Scientist: The surface this binder covers mixes hydrophobic strand residues with charged and nonpolar side chains from helices and loops. It belongs to anthranilate synthase from Methanomicrobiales, possibly one domain of it.

Target: MILIVDLCWKENSLSRYEFVSPIEGIVRRAGFPSVTRHFAGIEESDLDGVSAVLLCGTALQDNRFAEDLERFAWLRTCPLPVLGICAGMQAVAGAFGGRIEPDLRIGMTDVSVLRPDGIFAGKDLFPAYELHAFAVAPPACFEVLAVSEGCVQAVRHVSRPIYGVLFHPEVRNEWVVTRFLEEHAGPAS

Starting 66-residue minibinder: MIKFKNLEEIKAAFKWAKENLPEEDFEFHEARLKRVEKGELTPEQTEELFEIMSVYFNALLKKIFQ

This is the structural model for those sequences.
């Protein structure tokens, strides 16, 4: 069971169709059952039977998730593999003491892989779609896996299977999500 | 700063984008907008759409005209 966390400002936001539904589709096509929960309603029991967690992105103007990053404090003690996507990366990094800083980027960019291991194995340079108002200054417990022109685009926790990507893999790079699930979520049912 | 008040203004903005920008920079948003248009929108969802697209287009213009 994959837990998909909706970071949109409210349940059933129109932004869900852009940022959450495509991730649900990737998980389903990879053969994994999933459950989606809104970030404001996550409880410890929602982790029961879960093998991995995906935190989705949201719209440029939507910063509600970041108003109280302590809502993501459960990530610090969570034993599960985690992938944060865009706003999800900001939430993951923030939960571990990282900072989010103004940096508006929109459109296609080239992402350069600095550490081609794990989910980035065999990747060197690839086009990705950015849509964010804030970049991430990762905390010391995260290492940088990939960058674009002056921007951290992917990170991983130094000792735990916790990843963040700032670009949107549901646009052109679904393999990021698929590889994460195959590597960390156990066998597909 | 652009603030869309109706769907006609959003369509005009996308027509402008098609004529002036690389297709790669906007094609994903147009496709997503069409997916949303297939379903009926509540008044609340319609207002949300206008806000989303207004913020997107202002960000795009800021990038272009720095």
């Amino acid at each position: 069971m994959i837990l998909i966390v909706d970071l949109c400002w409210k349940e059933n936001s129109l932004s869900r169709y852009e940022f959450v539904s495509p991730i649900e589709g990737i998980v389903r096509r990879a053969g994994f059952p999933s459950v989606t929960r809104h970030f404001a309603g996550i409880e410890e029991s929602d982790l029961d039977g879960v093998s991995a967690v995906l935190l989705c992105g949201t719209a440029l103007q939507d910063n509600r998730f970041a108003e109280d990053l302590e809502r993501f404090a459960w990530l610090r003690t969570c034993p599960l593999p985690v992938l944060g996507i865009c706003a999800g990366m900001q939430a993951v990094a923030g939960a571990f003491g990282g900072r989010i800083e103004p940096d508006l980027r929109i459109g296609m960019t080239d992402v350069s892989v600095l550490r081609p291991d794990g989910i980035f194995a065999g990747k060197d340079l690839f086009p990705a779609y950015e849509l964010h108002a804030f970049a991430v200054a990762p905390p010391a417990c995260f290492e940088v896996l990939a960058v674009s022109e002056g921007c951290v685009q992917a990170v991983r926790h130094v000792s735990r299977p916790i990843y963040g990507v700032l670009f949107h893999p549901e646009v052109r790079n679904e393999w990021v999500v698929t590889r994460f699930l195959e590597e960390h979520a156990g066998p597909a049912s | 700063m652009i603030k869309f008040k109706n769907l006609e203004e959003i369509k005009a903005a996308f027509k402008w984008a098609k004529e002036n920008l690389p297709e790669e920079d906007f094609e994903f948003h147009e496709a997503r907008l069409k997916r949303v248009e297939k379903g009926e929108l509540t008044p609340e969802q319609t207002e949300e759409l206008f806000e989303i697209m207004s913020v997107y287009f202002n960000a795009l213009l800021k990038k272009i005209f720095q």

Colleague: Every structure and outcome here is computed, with no experimental confirmation. Initially, a binder loop meets target Met108, Tyr129 and Arg172, helix 2 faces target Glu18, and helix 3 stretches from target Trp9 to Ile106.

Scientist: Any binding benefit from R32K/E48P?

Colleague: None; it's a predicted liability. Binder Arg32 starts with a salt bridge to target Glu18, while binder Glu48 hydrogen-bonds to target Trp9, Ser13 and the Leu14 backbone. The variant has no reliable placement, but proline lacks that carboxylate and may distort helix 3.

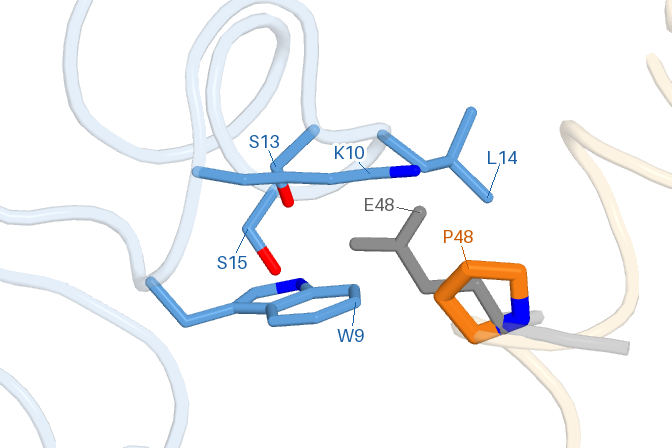
E48P overlaid on the earlier pose, with the old side chain gray, the new orange, and target residues including Trp9 and Ser13 blue. Here and below, any dashes link polar atoms that lie close in one sampled model; the discussion ignores those that don't recur across predictions.

Scientist: Does E24I/F28W/E44Y/Y56W retain less affinity than the incumbent, our best design so far?

Colleague: Yes, it's predicted to retain less. Binder Glu24, Phe28 and Tyr56 originally rest against target Met108, Tyr129 and Ile106, respectively, and binder Glu44 pairs with target Lys10. Tyrosine removes that charge pairing and the tryptophans may crowd their sites, though the new contacts are uncertain.

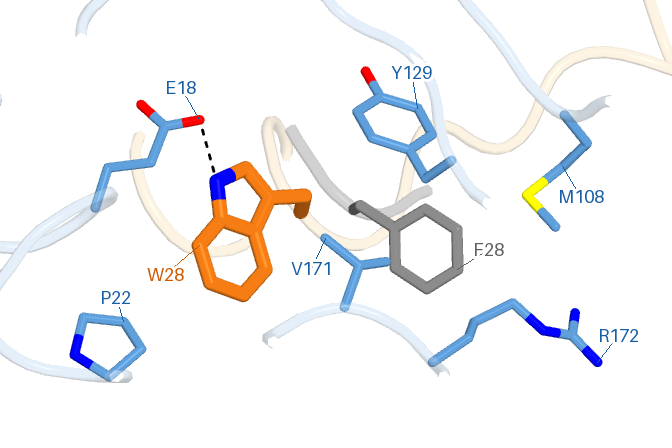
F28W near target Tyr129 and Val171.

Scientist: Is binding impaired by H29N/L49F/I52V/V55E?

Colleague: Yes, predicted binding is impaired. In the incumbent, His29 hydrogen-bonds to target Tyr129, binder Leu49 and Ile52 graze target Leu14, and binder Val55 sits against target Leu60 and Gln61. Burying glutamate there could be costly, but no dependable arrangement emerges to show it.

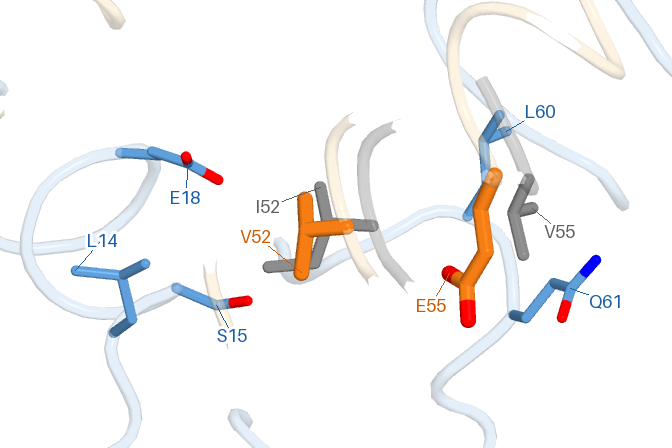
V55E/I52V near target Leu14, Leu60 and Gln61.

Scientist: Say whether A59E/K62I raises binding.

Colleague: It doesn't; it lowers predicted binding. On binder helix 3, Ala59 leans on target Leu104, which binder Lys62 only brushes. The variant's position is unresolved, though a carboxylate plausibly suits that hydrophobic neighbor poorly.

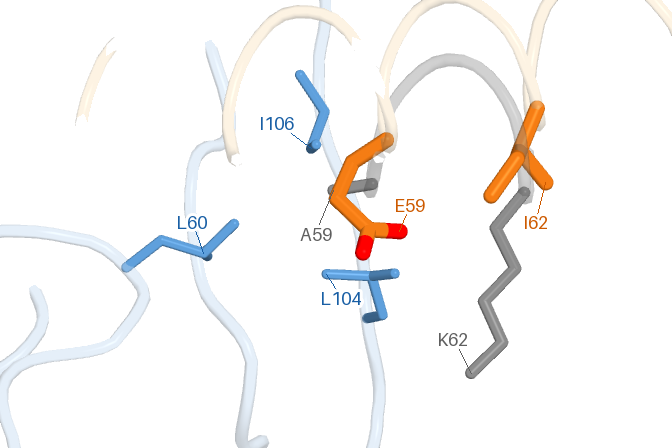
A59E/K62I near target Leu104 and Ile106.

Scientist: Any benefit from E48S/V55I/A59Y/L60V?

Colleague: None; modelled binding falls, and the starting design remains the incumbent. Serine may be too short for binder Glu48's hydrogen bonds. The other mutations add bulk facing target Gln61 and Leu104 and shorten a side chain near target Ile106. Without a trustworthy complex, the cause stays open.

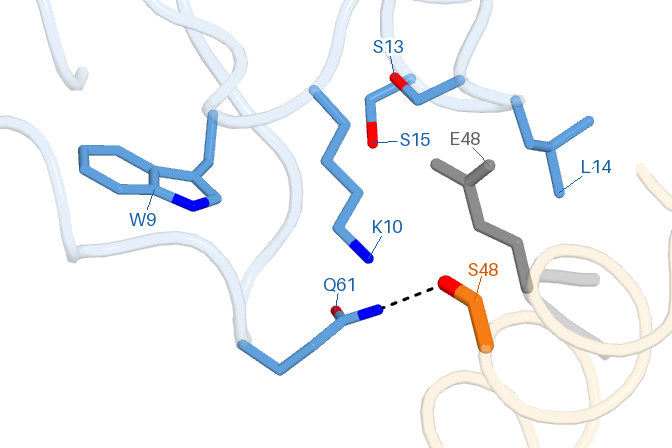
E48S near target Trp9, Ser13 and Leu14.

Scientist: Does L49G/V55A retain less affinity than the incumbent?

Colleague: No, it's predicted to hold more, and becomes the incumbent. Binder Gly49 skims target Leu14, as leucine does. Binder Ala55 keeps valine's packing against target Gln61 but eases off target Leu60. Meanwhile, binder Tyr56 trades target Ile106 for Leu60 and a hydrogen bond to target Glu18, and binder Leu41 reaches target Leu14. Smaller side chains may let helix 3 settle differently.

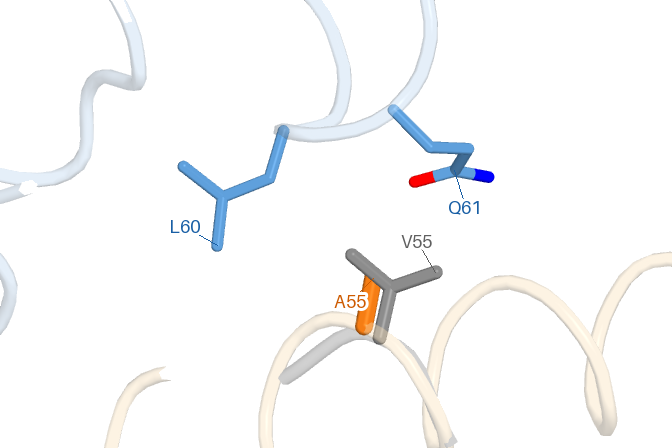
V55A beside target Leu60 and Gln61.

Scientist: Is binding impaired by Y56F/K63R?

Colleague: Yes, in the prediction. Lacking tyrosine's hydroxyl, binder Phe56 loses the hydrogen bond to target Glu18, and it shifts from target Leu60 and Leu131 to Ile106. Binder Arg63 keeps lysine's bond to the target Ile106 backbone and adds packing, so Y56F seems the likelier cause, although it isn't isolated.

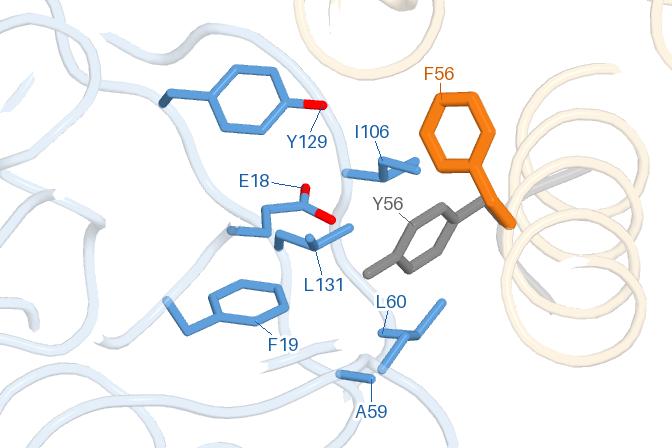
Y56F among target Glu18, Leu60, Ile106 and Leu131.

Scientist: Say whether E24K/F28R/R32L/V36F raises binding.

Colleague: It does in the model, and all four carry forward. In the binder loop, Phe28 lies against target Glu18, Tyr129 and Val171. Its arginine replacement contacts target Phe19, Tyr129 and Leu131, hydrogen-bonds to the Glu18 backbone and forms a salt bridge with Glu170. A long chain with a positive tip seems suited to this partly hydrophobic, partly acidic site.

Binder Leu32 gives up arginine's salt bridge to target Glu18 but packs against that residue and target Leu14, while binder His29 gains hydrogen bonds to the same glutamate. Binder residue 24 stays on target Met108, and neither valine nor phenylalanine at binder position 36 makes lasting contact. No single mutation can take the credit.

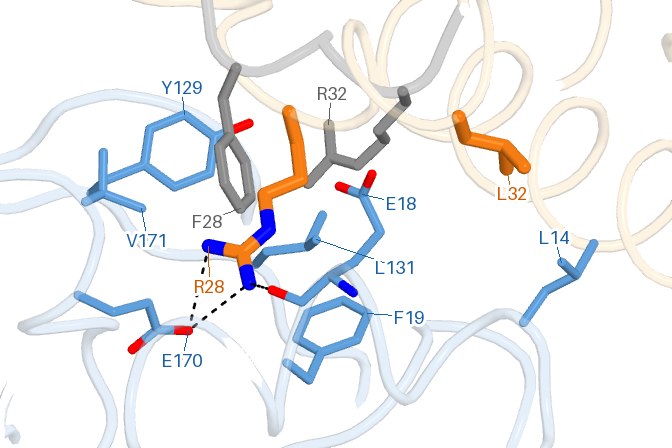
F28R/R32L among target Leu14, Glu18, Phe19 and Glu170.

Scientist: Any binding benefit from F26L/R28V/A31L/L41E?

Colleague: None; it's a large predicted liability, with no reliable docking. Valine cannot reproduce binder Arg28's salt bridge or reach, which may matter most. Binder Phe26 and Ala31 have only glancing contacts to lose, while L41E puts charge where leucine meets target Leu14.

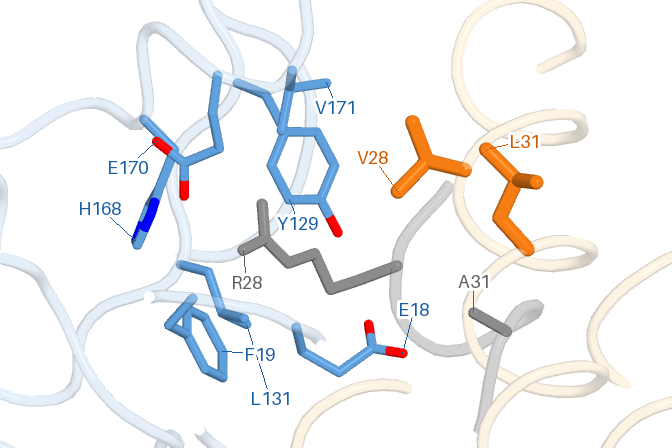
R28V/A31L overlaid on the earlier pose near target Glu18 and Glu170.

Scientist: Does F26E/E51S/A55W/K63W retain less affinity?

Colleague: Yes, far less by prediction. Binder Phe26 and Glu51 only brush the target, but tryptophan may not fit where binder Ala55 faces target Leu60 and Gln61. K63W also removes the lysine bonded to the target Ile106 backbone. These are inferences, since the variant's placement is uncertain.

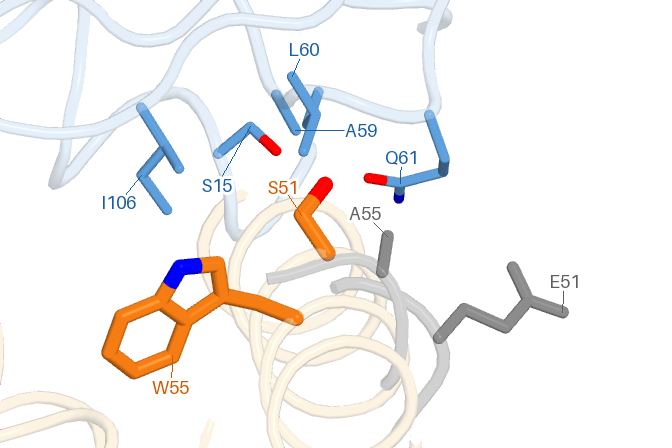
A55W/E51S overlaid on the earlier pose near target Leu60 and Gln61.

Scientist: Is binding impaired by E27R/E51A/Y56A/L60M?

Colleague: Yes, severely, in the model. Binder Glu27 pairs with target Arg172, so reversing its charge could bring repulsion. Y56A removes a ring covering target Ile106 and Leu131, L60M alters another contact with that isoleucine, and E51A trims a marginal one with target Gln61. No convincing complex emerges to distinguish these effects.

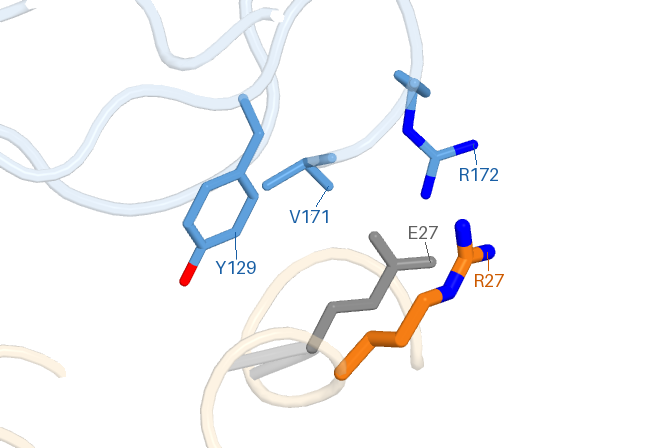
E27R overlaid on the earlier pose near target Val171 and Arg172.

Scientist: Say whether L41E/E48H raises binding.

Colleague: It doesn't; predicted binding is about flat, so the incumbent stays. Binder Glu41 still rests on target Leu14. Binder His48 keeps the hydrogen bond and packing with target Trp9, while losing glutamate's bonds to target Ser13 and Leu14. Perhaps the tryptophan is this position's most important partner.

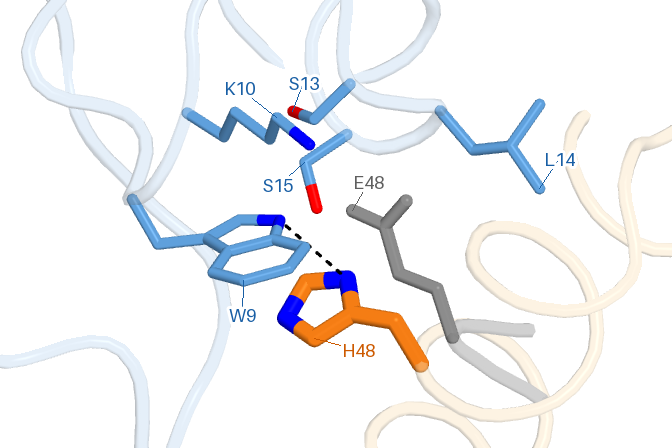
E48H beside target Trp9, Ser13 and Leu14.

Scientist: Any benefit from R35A/K62R?

Colleague: None; expected binding drops. Alanine loses binder Arg35's contact with target Tyr17, and the binder sits differently. Whereas its Lys62 grazes target Leu104, its Arg62 meets target Tyr129 and Val171 and forms a salt bridge with target Glu18. Those attractive contacts apparently don't repay abandoning the earlier arrangement.

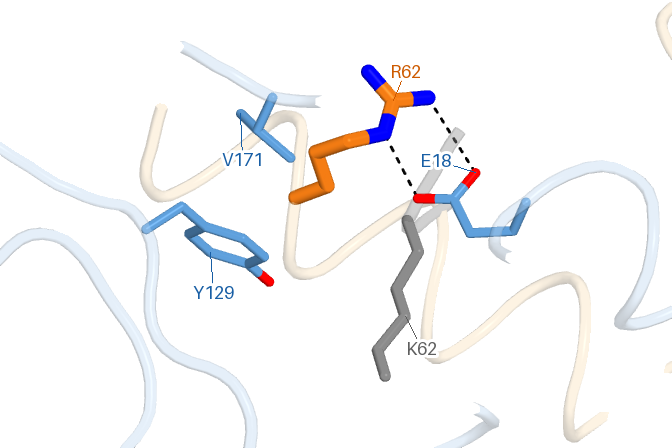
K62R near target Glu18, Tyr129 and Val171, with the old binder overlaid on the new pose.

Scientist: Does D25N/E48Y retain less affinity than the incumbent?

Colleague: Yes, much less predicted affinity. Binder Asp25 hydrogen-bonds to the target Met108 backbone, and asparagine might do so less well. Tyrosine may be too bulky for binder Glu48's place beside target Trp9, though the new geometry is unresolved.

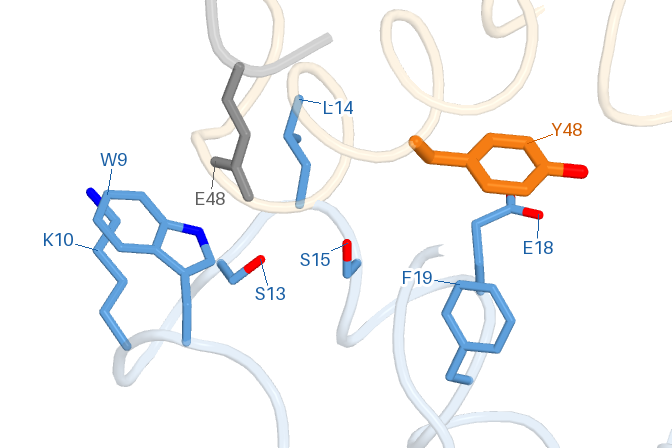
E48Y overlaid on the earlier pose near target Trp9 and Leu14.

Scientist: Is binding impaired by H29K/E48S?

Colleague: Yes, predicted binding falls sharply. Binder Lys29 replaces histidine's hydrogen bonds to target Glu18 with a salt bridge and loses target Phe19. Binder Ser48 merely skims target Leu14, with glutamate's hydrogen bonds gone. Binder Glu27 also loses its salt bridge to target Arg172, so the new charge pair seems poor compensation.

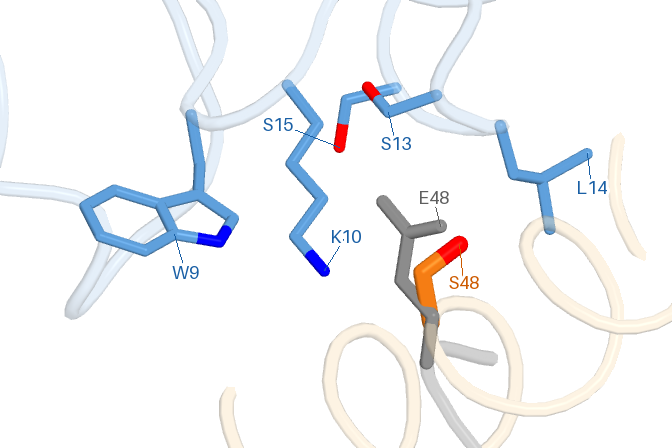
E48S beside target Trp9, Ser13 and Leu14.

Scientist: Say whether R28M/E48Y raises binding.

Colleague: It doesn't; it greatly lowers modelled binding and leaves no credible placement. Methionine could mimic some of binder Arg28's packing, but cannot form its salt bridge with target Glu170. Tyrosine again replaces binder Glu48 beside target Trp9, so either mutation could be responsible.

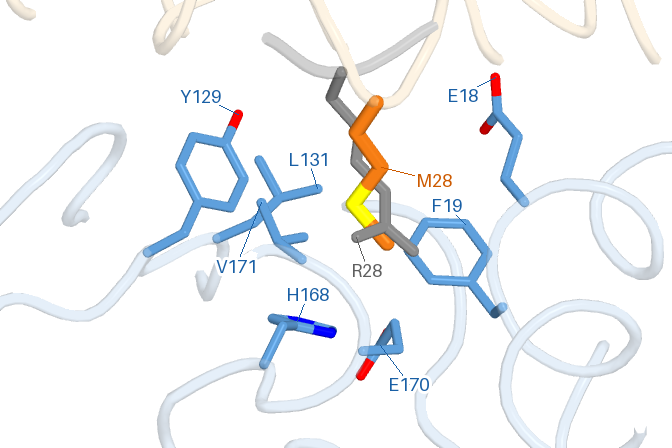
R28M among target Phe19, Tyr129 and Glu170.

Scientist: Any binding benefit from I52P/K62E?

Colleague: None; it's a major predicted liability. Binder Ile52 only lightly contacts the target around Ser15 and Gln61, as binder Lys62 does at target Leu104. Those contacts don't explain the loss, and the new ones are uncertain. Proline may disrupt helix 3.

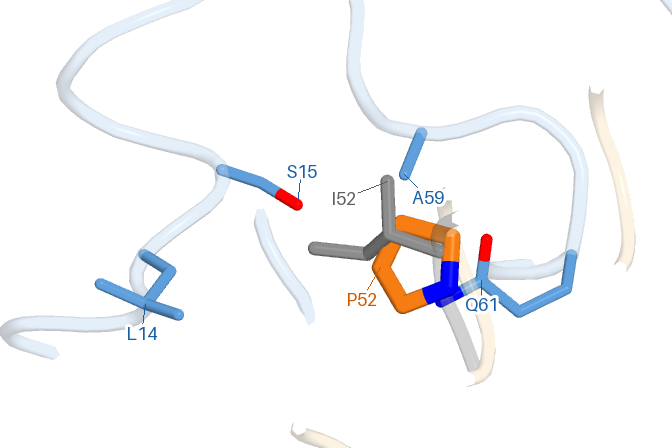
I52P overlaid on the earlier pose near target Ser15 and Gln61.

Scientist: Does A31G/K63R retain less affinity?

Colleague: No, it's predicted to hold more, and both mutations are kept. Binder Gly31, like alanine, just brushes target Glu18. Binder Arg63 keeps lysine's bond to the target Ile106 backbone, adds one to the target Met108 backbone and lies against target Gly107. Its branched tip may bridge those backbone groups better. Still, K63R also appears in the unfavorable Y56F variant and is never tested alone.

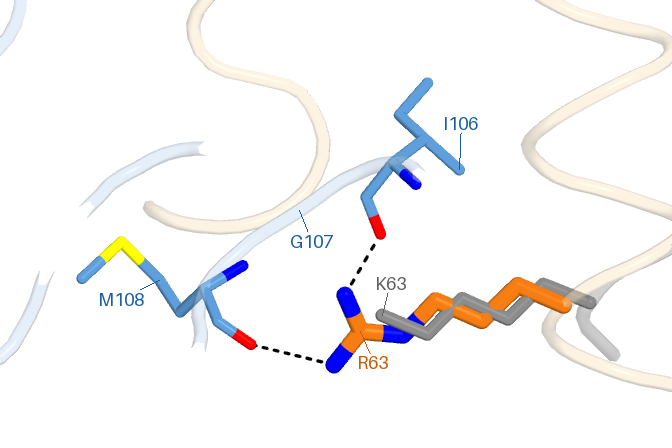
K63R beside target Ile106, Gly107 and Met108.

Scientist: Which design comes out best overall?

Colleague: The one carrying E24K/F28R/A31G/R32L/V36F/L49G/V55A/K63R. It has a confidently modelled interface and far better predicted binding than the start.

Final design: MIKFKNLEEIKAAFKWAKENLPEKDFERHEGLLKRFEKGELTPEQTEEGFEIMSAYFNALLKRIFQ

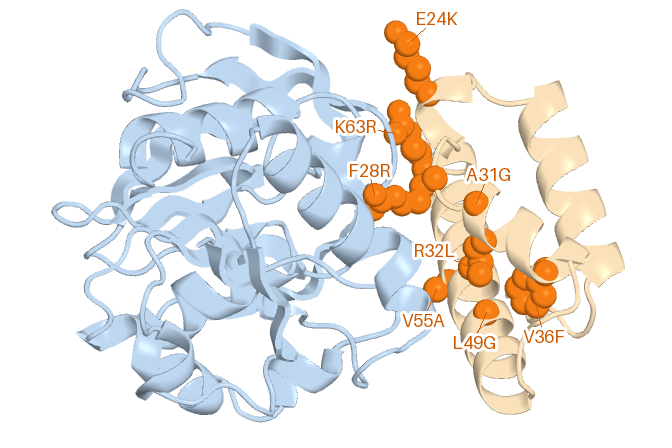
The final complex, with the target pale blue, the binder pale orange and side chains differing from the start as orange spheres.

Scientist: What does this target want from a binder?

Colleague: The mutations come in groups, so individual preferences are inferred. In the binder loop, the predictions favor Arg28 reaching past aromatic residues to target Glu170, an acid at 27 facing target Arg172, and hydrogen bonding from positions 25 and 29 to target Met108 and Glu18. On binder helix 2, they favor nonpolar Leu32 against target Leu14.

Along binder helix 3, they favor glutamate, or perhaps histidine, at 48 to bond with target Trp9, a small residue at 55, tyrosine at 56 over target Ile106 and Leu131, and arginine at 63 against the target backbone. They disfavor proline in that helix, serine or tyrosine at binder position 48, bulk or charge at 55 and 59, and uncharged replacements for Arg28.